# Mutating an antibody Fv against Rhizopus replication factor A protein 3

Target, Rhizopus replication factor A protein 3: MTDIPSGKLVLLRDLHKCRKGDTVRITGIWEVQEGFTGILSYEGIEVEVRMDYQADISLNGHLVQCIGEILEEPTFGILRINGRILRNVDMLDMELYEKVTDLVNKTLNQ

Starting Fv, with heavy (HC) and light (LC) chains each numbered sequentially: VH: EVQLVQSGAEVKKPGESLNISCKASGYSFTSYFIAWVRQLPGKGLEWMGIIDPEDSATRYSPSFQGQVTISADKSISTAYLQWRSLKASDSAVYYCARQPLGHFGLDLWGRGTLVTVSS VL: QSVLTQPPSVSGAPGQRVTISCAGSSSSSAGRSSRYWYQQLPGTAPKLLIYGNNQRPSGVPDRFSGSKSGTSASLAITGLQAEDEADYYCQSFDWSSDGQLVFGTGTKVTVL

Computed backbone of the complex, before any changes:
Amino acid sequence: MTDIPSGKLVLLRDLHKCRKGDTVRITGIWEVQEGFTGILSYEGIEVEVRMDYQADISLNGHLVQCIGEILEEPTFGILRINGRILRNVDMLDMELYEKVTDLVNKTLNQ
Amino acid sequence: EVQLVQSGAEVKKPGESLNISCKASGYSFTSYFIAWVRQLPGKGLEWMGIIDPEDSATRYSPSFQGQVTISADKSISTAYLQWRSLKASDSAVYYCARQPLGHFGLDLWGRGTLVTVSS
Amino acid sequence: QSVLTQPPSVSGAPGQRVTISCAGSSSSSAGRSSRYWYQQLPGTAPKLLIYGNNQRPSGVPDRFSGSKSGTSASLAITGLQAEDEADYYCQSFDWSSDGQLVFGTGTKVTVL
Repeated sequence: MTDIPSGKLVLLRDLHKCRKGDTVRITGIWEVQEGFTGILSYEGIEVEVRMDYQADISLNGHLVQCIGEILEEPTFGILRINGRILRNVDMLDMELYEKVTDLVNKTLNQ
Repeated sequence: EVQLVQSGAEVKKPGESLNISCKASGYSFTSYFIAWVRQLPGKGLEWMGIIDPEDSATRYSPSFQGQVTISADKSISTAYLQWRSLKASDSAVYYCARQPLGHFGLDLWGRGTLVTVSS
Repeated sequence: QSVLTQPPSVSGAPGQRVTISCAGSSSSSAGRSSRYWYQQLPGTAPKLLIYGNNQRPSGVPDRFSGSKSGTSASLAITGLQAEDEADYYCQSFDWSSDGQLVFGTGTKVTVL
């Protein structure tokens, strides 16, 4: 039996504050790239997500939540994630989600 | 007052060296990246490379690798673009520009440095 | 080699809408990736108009808008004004190697 880490709730704009190996939960618009890779973006902030399987093509262009691990220390603003789970969250209220995430992270990062 | 101030226009001969500068003010220099962009007369924009002023790590476009050196001195908030030996084909305007964390747009630009290399 | 192709020129009358296309290859990371847009007024440095396909920096009027579908992107200028006469460049980021910025071929907008 394996427990999947819940991941730290992180807004994309704050992802640069995470360390290599941190398990994160991030949300953004998913766009498929080549291979098993996609770009998760929100309000112009971008992160490359590398899966070890072909992601469901139907996720392309949708709001997606990703649970994964920071792959490497950022260089030149390049953020890369080893993705574990992707799921459609189109029904999520992003304004509320951002407010809650900011509040949780402010408390936890104190 | 957030700005990038570039050194003035240069007139040079082929074979001469050159160092042009880009001084940042009004923001935390080490919190952003500095890119260099070339614009040949009457032509488009070409990305040359980028530096992280915090640790001076650099990356170059393949077209410019080995042709120029990008550096920074964080103690004076200044980035540099250097040639060891100029060619006439180096005549262009050179811009420094700031890249923020999180996206790959260049959100603040210097006014450019005109470099003229003539024999 | 990654190329973002733009029309060399577009024109419109004052008050009209013009669009500038920016086409990339489906075989390149830059062609599939987010678009950034710049305005370069004559004799001046470029200015960022759009980042992340459709985000406007503070101070950019909402008559400038960006969109992307697949490898094709567009900048729209509505309510065309004389001061919009400039060169416009799209840009992308190529994720596939060490990472690099890729500029489009550029478009001159002429106001008739």

None of these antibodies was made or assayed; all structures and binding effects are predictions.

## 1. LC S27Y

LC S27Y leaves predicted binding unchanged. Neither serine nor tyrosine at this CDR-L1 position makes steady contact with the target, so the ring has nothing to work on. The starting design remains the running best.

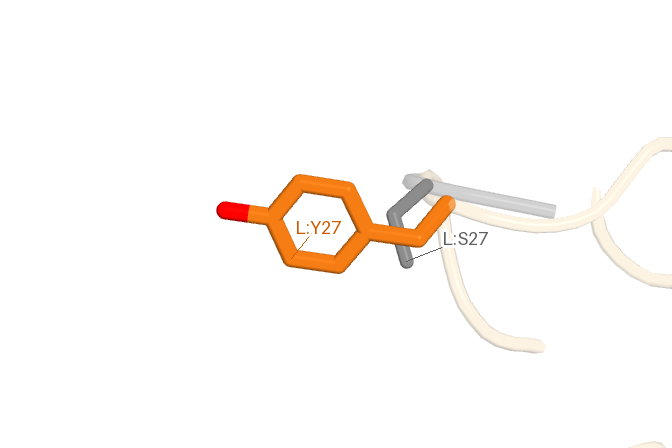
LC S27Y, with the old side chain gray and the new one orange; target residues, blue in these close-ups, are too distant to appear. The close-ups each come from a single predicted structure, whose polar contacts are dashed; only those that persist from model to model count as bonds in the text.

## 2. HC G102N

HC G102N is predicted to boost binding. In CDR-H3, glycine offered only a backbone hydrogen bond to target Glu46. Asparagine instead hydrogen-bonds to the backbone of target Arg13 and packs against His16 and Ile45, while HC His103 also gains contact with that isoleucine. A small amide probably suits this spot because it both fills space and satisfies a backbone polar group. This mutant becomes the running best.

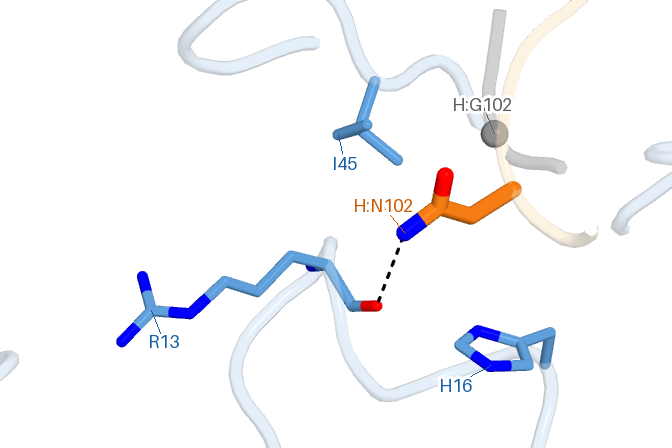
HC G102N beside target Arg13, His16 and Ile45.

## 3. LC W95F

With LC W95F, predicted binding is sharply reduced. The CDR-L3 tryptophan lies across target Ile39, Glu46, Glu48 and Ile78. Phenylalanine keeps the backbone hydrogen bond to target Arg80 but packs only on Ile39. A single ring seems too small to span this surface, and tryptophan stays.

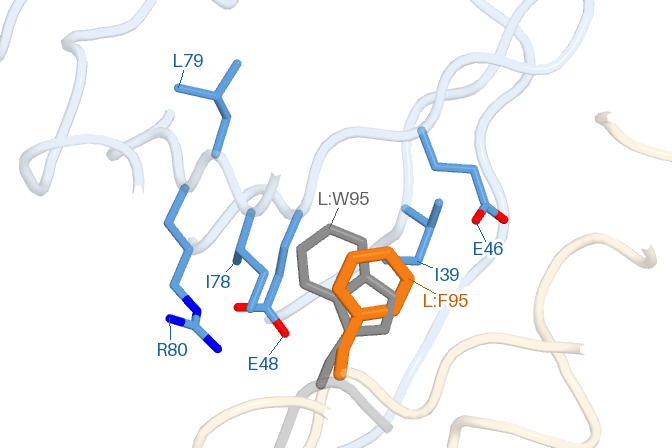
LC W95F with target Ile39, Glu46, Glu48, Ile78, Leu79 and Arg80.

## 4. HC I50V + LC Y51F

HC I50V + LC Y51F is predicted to be harmless. The CDR-H2 valine still touches target Phe76, and the framework phenylalanine still rests on target Gly44. The lost methyl and hydroxyl groups appear dispensable, but with no gain, neither mutation is kept.

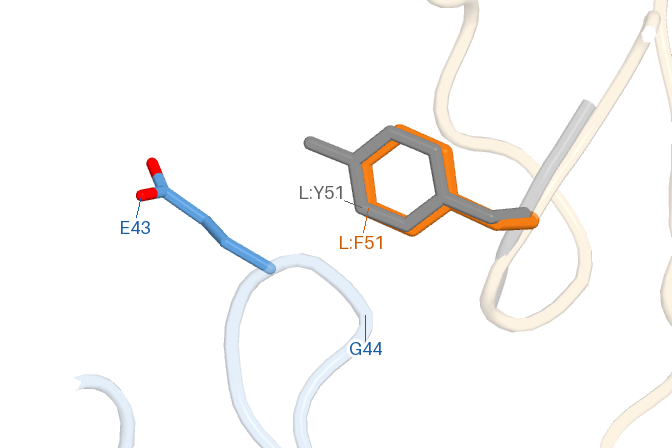
LC Y51F near target Glu43 and Gly44.

## 5. HC R59Y + HC L101P

HC R59Y + HC L101P ranks higher and becomes the running best. Tyrosine takes over arginine's contact with target Phe76, and proline takes over leucine's with target His16. An aromatic partner may suit the phenylalanine better, and proline may stiffen CDR-H3. Because the partners are the same and the mutations arrive together, neither explanation is established.

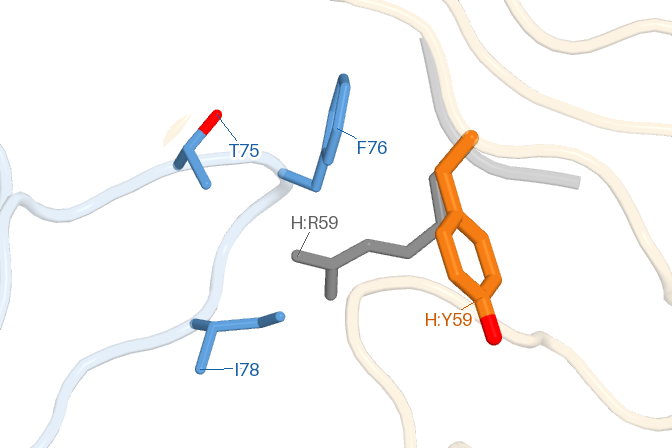
HC R59Y with target Thr75, Phe76 and Ile78.

## 6. HC D52W

HC D52W is predicted to diminish binding greatly. Aspartate packed against target Phe76, whereas tryptophan finds no steady contact. HC Trp47 and LC Phe93 now meet Phe76, while HC Phe33 loses target Thr75 and HC Asn102 loses target His16. This rearrangement suggests that the indole does not fit and shifts the pose. The mutation is dropped.

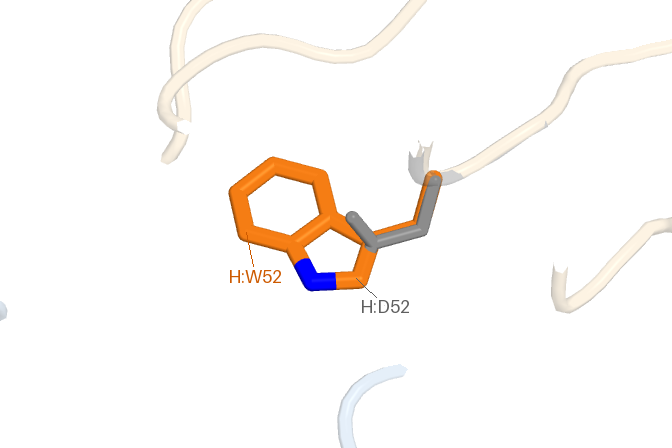
HC D52W, with the old binder overlaid on the new pose and no target residue near enough to draw.

## 7. HC D52N + LC Y51W + LC Q55K + LC L101W

Predicted binding is improved by HC D52N + LC Y51W + LC Q55K + LC L101W. HC Asn52 keeps the contact with target Phe76 while shedding a charge, and LC Trp51 sets a broader ring on target Gly44. LC Lys55 adds a salt bridge to target Glu43, which glutamine only packed against. In CDR-L3, LC Trp101 reaches target Phe76, where leucine had no steady contact.

LC Trp95 also extends to target Leu79. Any of these changes could contribute, and all four mutations enter the running best.

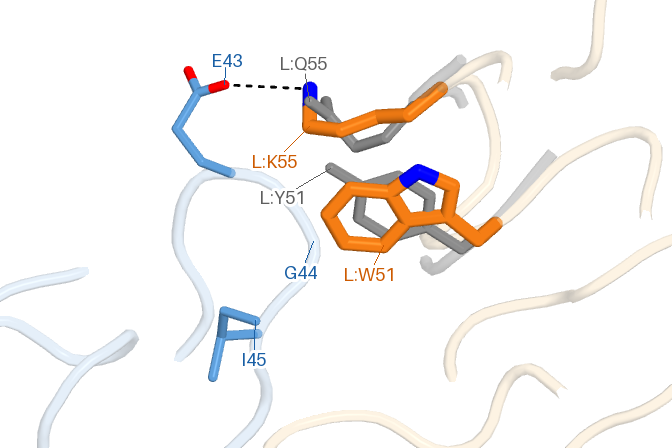
LC Y51W + LC Q55K beside target Glu43, Gly44 and Ile45.

## 8. LC K55Y

LC K55Y ranks level with the running best. Tyrosine gives up the salt bridge but packs against both target Glu43 and Gly44. Either the added packing compensates or the charge pair is worth little. Lysine is retained.

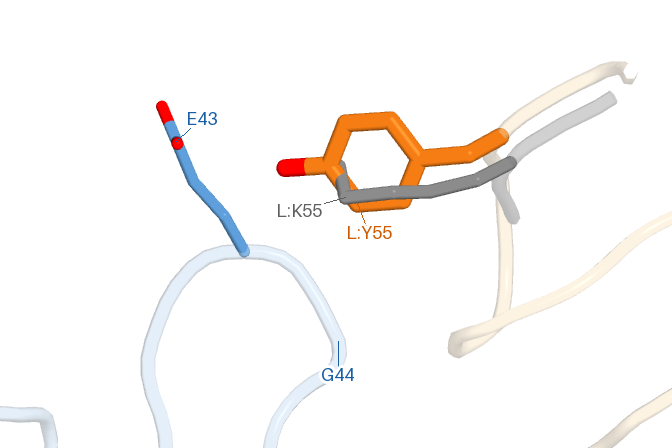
LC K55Y next to target Glu43 and Gly44.

## 9. HC T58L + HC Q99D

HC T58L + HC Q99D ranks far lower and is discarded. HC Thr58 only grazed target Phe76, whereas HC Gln99 hydrogen-bonded to its backbone. The mutant cannot be placed reliably on the target, so its contacts are unknown. Aspartate is shorter than glutamine and lacks its amide donor, which makes it a plausible cause, though the leucine may share responsibility.

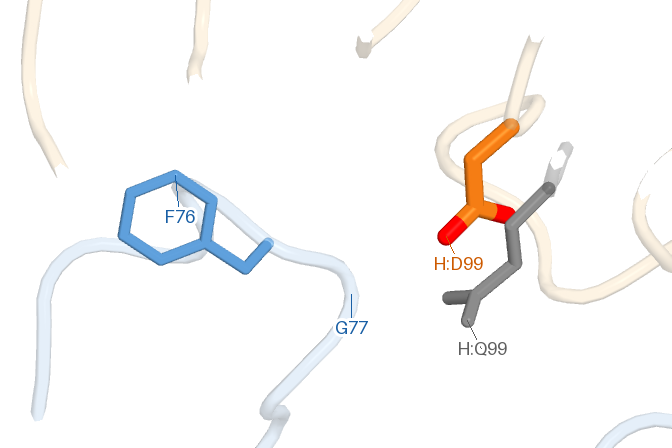
HC Q99D with target Phe76 and Gly77.

## 10. HC I51T + LC R32K

Predicted binding holds steady with HC I51T + LC R32K. HC position 51 is at the fringe of target Phe76 with either residue. In CDR-L1, lysine still packs on target Gln33 but loses arginine's hydrogen bond to it and the salt bridge to Glu34. These polar links apparently add little, perhaps because water competes for them. Neither mutation is adopted.

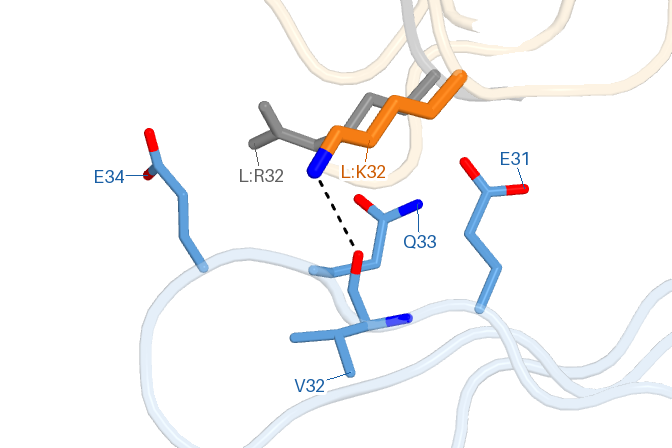
LC R32K near target Glu31, Val32, Gln33 and Glu34.

## 11. LC S34I

LC S34I is predicted to be harmless. The CDR-L1 serine hydrogen-bonded to target Glu46 through both side chain and backbone. Isoleucine trades those bonds for packing on target Gly44 and Glu46, while LC Trp95 gains a hydrogen bond to the glutamate. The exchange seems even, and serine stays.

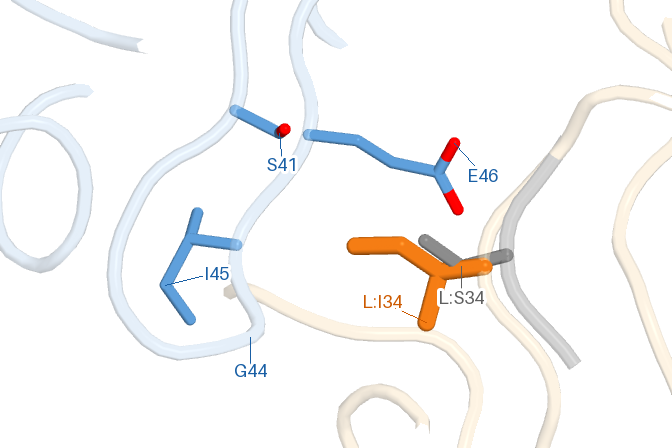
LC S34I among target Ser41, Gly44, Ile45 and Glu46.

## 12. HC N52H + HC F104Y

HC N52H + HC F104Y is predicted to be harmful. Histidine still touches target Phe76. The CDR-H3 tyrosine gains a hydrogen bond to the backbone of target Gly77 but loses phenylalanine's packing on Ile78, and HC His103 loses target Ile45. The new bond may not repay the lost nonpolar contact, or histidine may be too bulky. Both mutations are left behind.

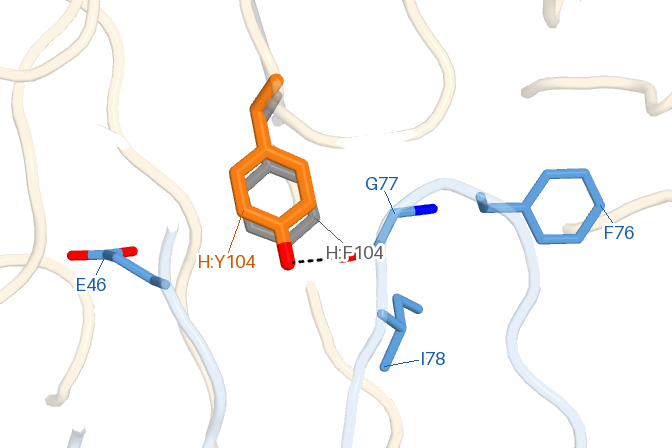
HC F104Y with target Glu46, Phe76, Gly77 and Ile78.

## 13. HC F33N + HC N102L

HC F33N + HC N102L ranks lower, so the running best stands. In CDR-H1, asparagine keeps target Phe76 but loses Thr75. Leucine packs on target Arg13 and His16, yet cannot make the hydrogen bond to the Arg13 backbone and no longer touches Ile45. HC Pro101, HC His103 and LC Trp101 also lose contacts. Either mutation could be loosening the interface.

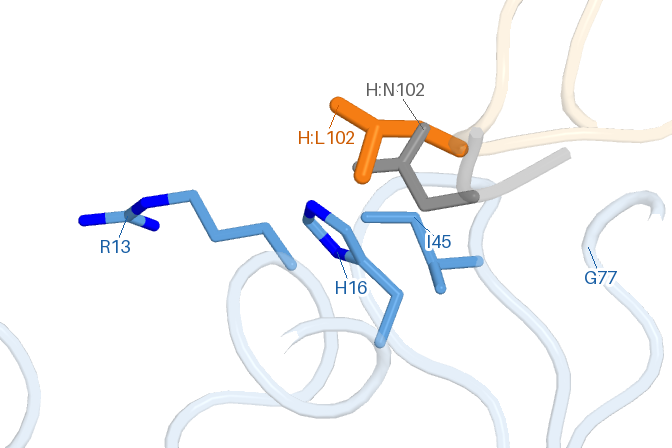
HC N102L with target Arg13, His16, Ile45 and Gly77.

## 14. LC D98N

LC D98N makes no difference to predicted binding and is not kept. Both side chains merely brush target Ile78 and Arg80, so the negative charge in this part of CDR-L3 seems to matter little.

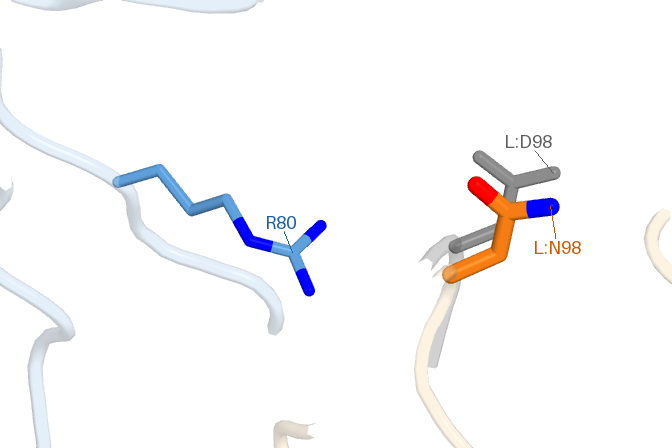
LC D98N near target Arg80.

## 15. HC H103E + LC R32I + LC W95F + LC D98H

HC H103E + LC R32I + LC W95F + LC D98H is predicted to diminish binding. HC Glu103 only skims target Ile45, against which histidine packed. LC Ile32 loses target Gln33 and Glu34, and LC His98 remains peripheral. LC Phe95 holds target Ile39, Glu46 and Glu48 but gives up packing on Ile78, Leu79 and Arg80.

The salt bridge from LC Lys55 to target Glu43 also disappears. Mutant 3 makes LC W95F a likely contributor, although the contacts do not clearly explain why the penalty is milder here. The set is discarded.

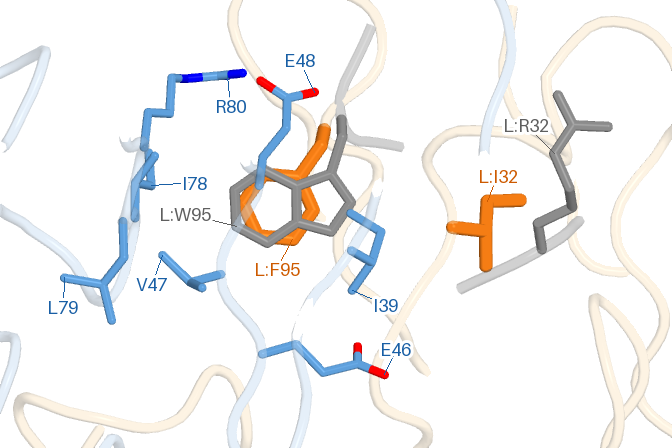
LC W95F + LC R32I with target Ile39, Glu46, Val47, Glu48, Ile78, Leu79 and Arg80.

## 16. LC K55R + LC D98Y

With LC K55R + LC D98Y, predicted binding is unchanged. Arginine packs on target Glu43 without lysine's salt bridge. Tyrosine makes firmer contact than aspartate, packing on target Ile78 and bonding through its backbone to Arg80. The effects may cancel or may both be small, and neither mutation is kept.

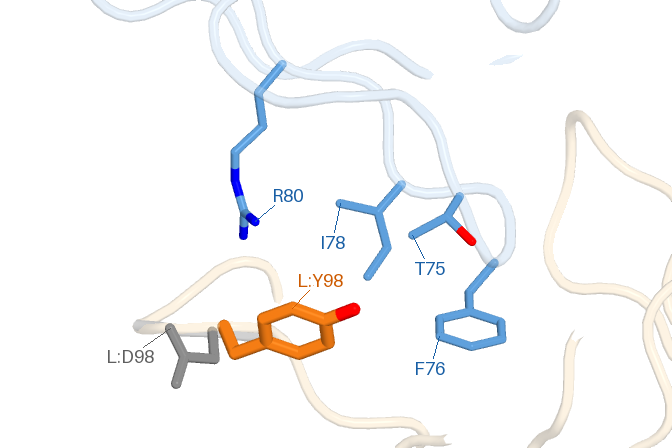
LC D98Y with target Thr75, Phe76, Ile78 and Arg80.

## The final design and what the target favors

Mutant 7 is the best overall, ranking far higher than the starting design, with a confidently predicted interface. It carries HC D52N + R59Y + L101P + G102N and LC Y51W + Q55K + L101W.

Final sequence: VH: EVQLVQSGAEVKKPGESLNISCKASGYSFTSYFIAWVRQLPGKGLEWMGIINPEDSATYYSPSFQGQVTISADKSISTAYLQWRSLKASDSAVYYCARQPPNHFGLDLWGRGTLVTVSS VL: QSVLTQPPSVSGAPGQRVTISCAGSSSSSAGRSSRYWYQQLPGTAPKLLIWGNNKRPSGVPDRFSGSKSGTSASLAITGLQAEDEADYYCQSFDWSSDGQWVFGTGTKVTVL

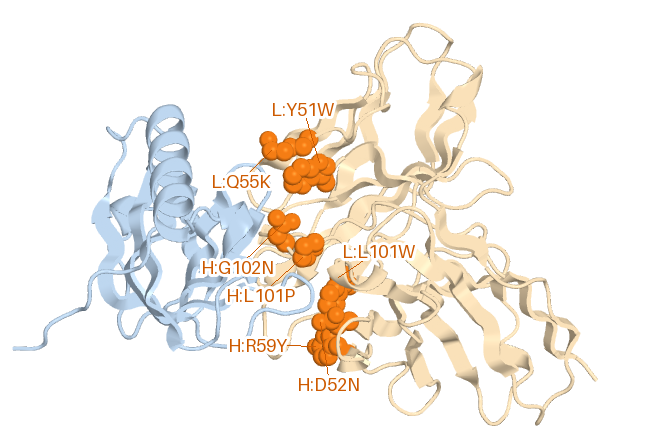
The final complex, with the target pale blue, the binder pale orange and the mutated side chains as orange spheres.

The predictions favor a broad indole at LC 95, spanning the target surface from Ile39 to Ile78, and a small amide at HC 102, reaching the backbone of target Arg13. Single mutations support both choices.

Around target Phe76, they favor aromatic residues at HC 33, HC 59 and LC 101, a compact residue at HC 52, and glutamine at HC 99 for the backbone hydrogen bond. Nearby, HC Phe104 covers target Gly77 and Ile78, while HC Pro101 and HC His103 meet target His16 and Ile45. Most of these preferences rest on combined mutations and are less certain.

The predictions tolerate more variety at LC 27, 32, 34, 55 and 98, and at LC 51, where each aromatic ring tried rests on target Gly44. Salt bridges to target Glu34 and Glu43 appear optional. The changes to avoid are shrinking LC Trp95, crowding HC 52 and, more tentatively, removing the amides at HC 99 and HC 102 that bond to the target's backbone.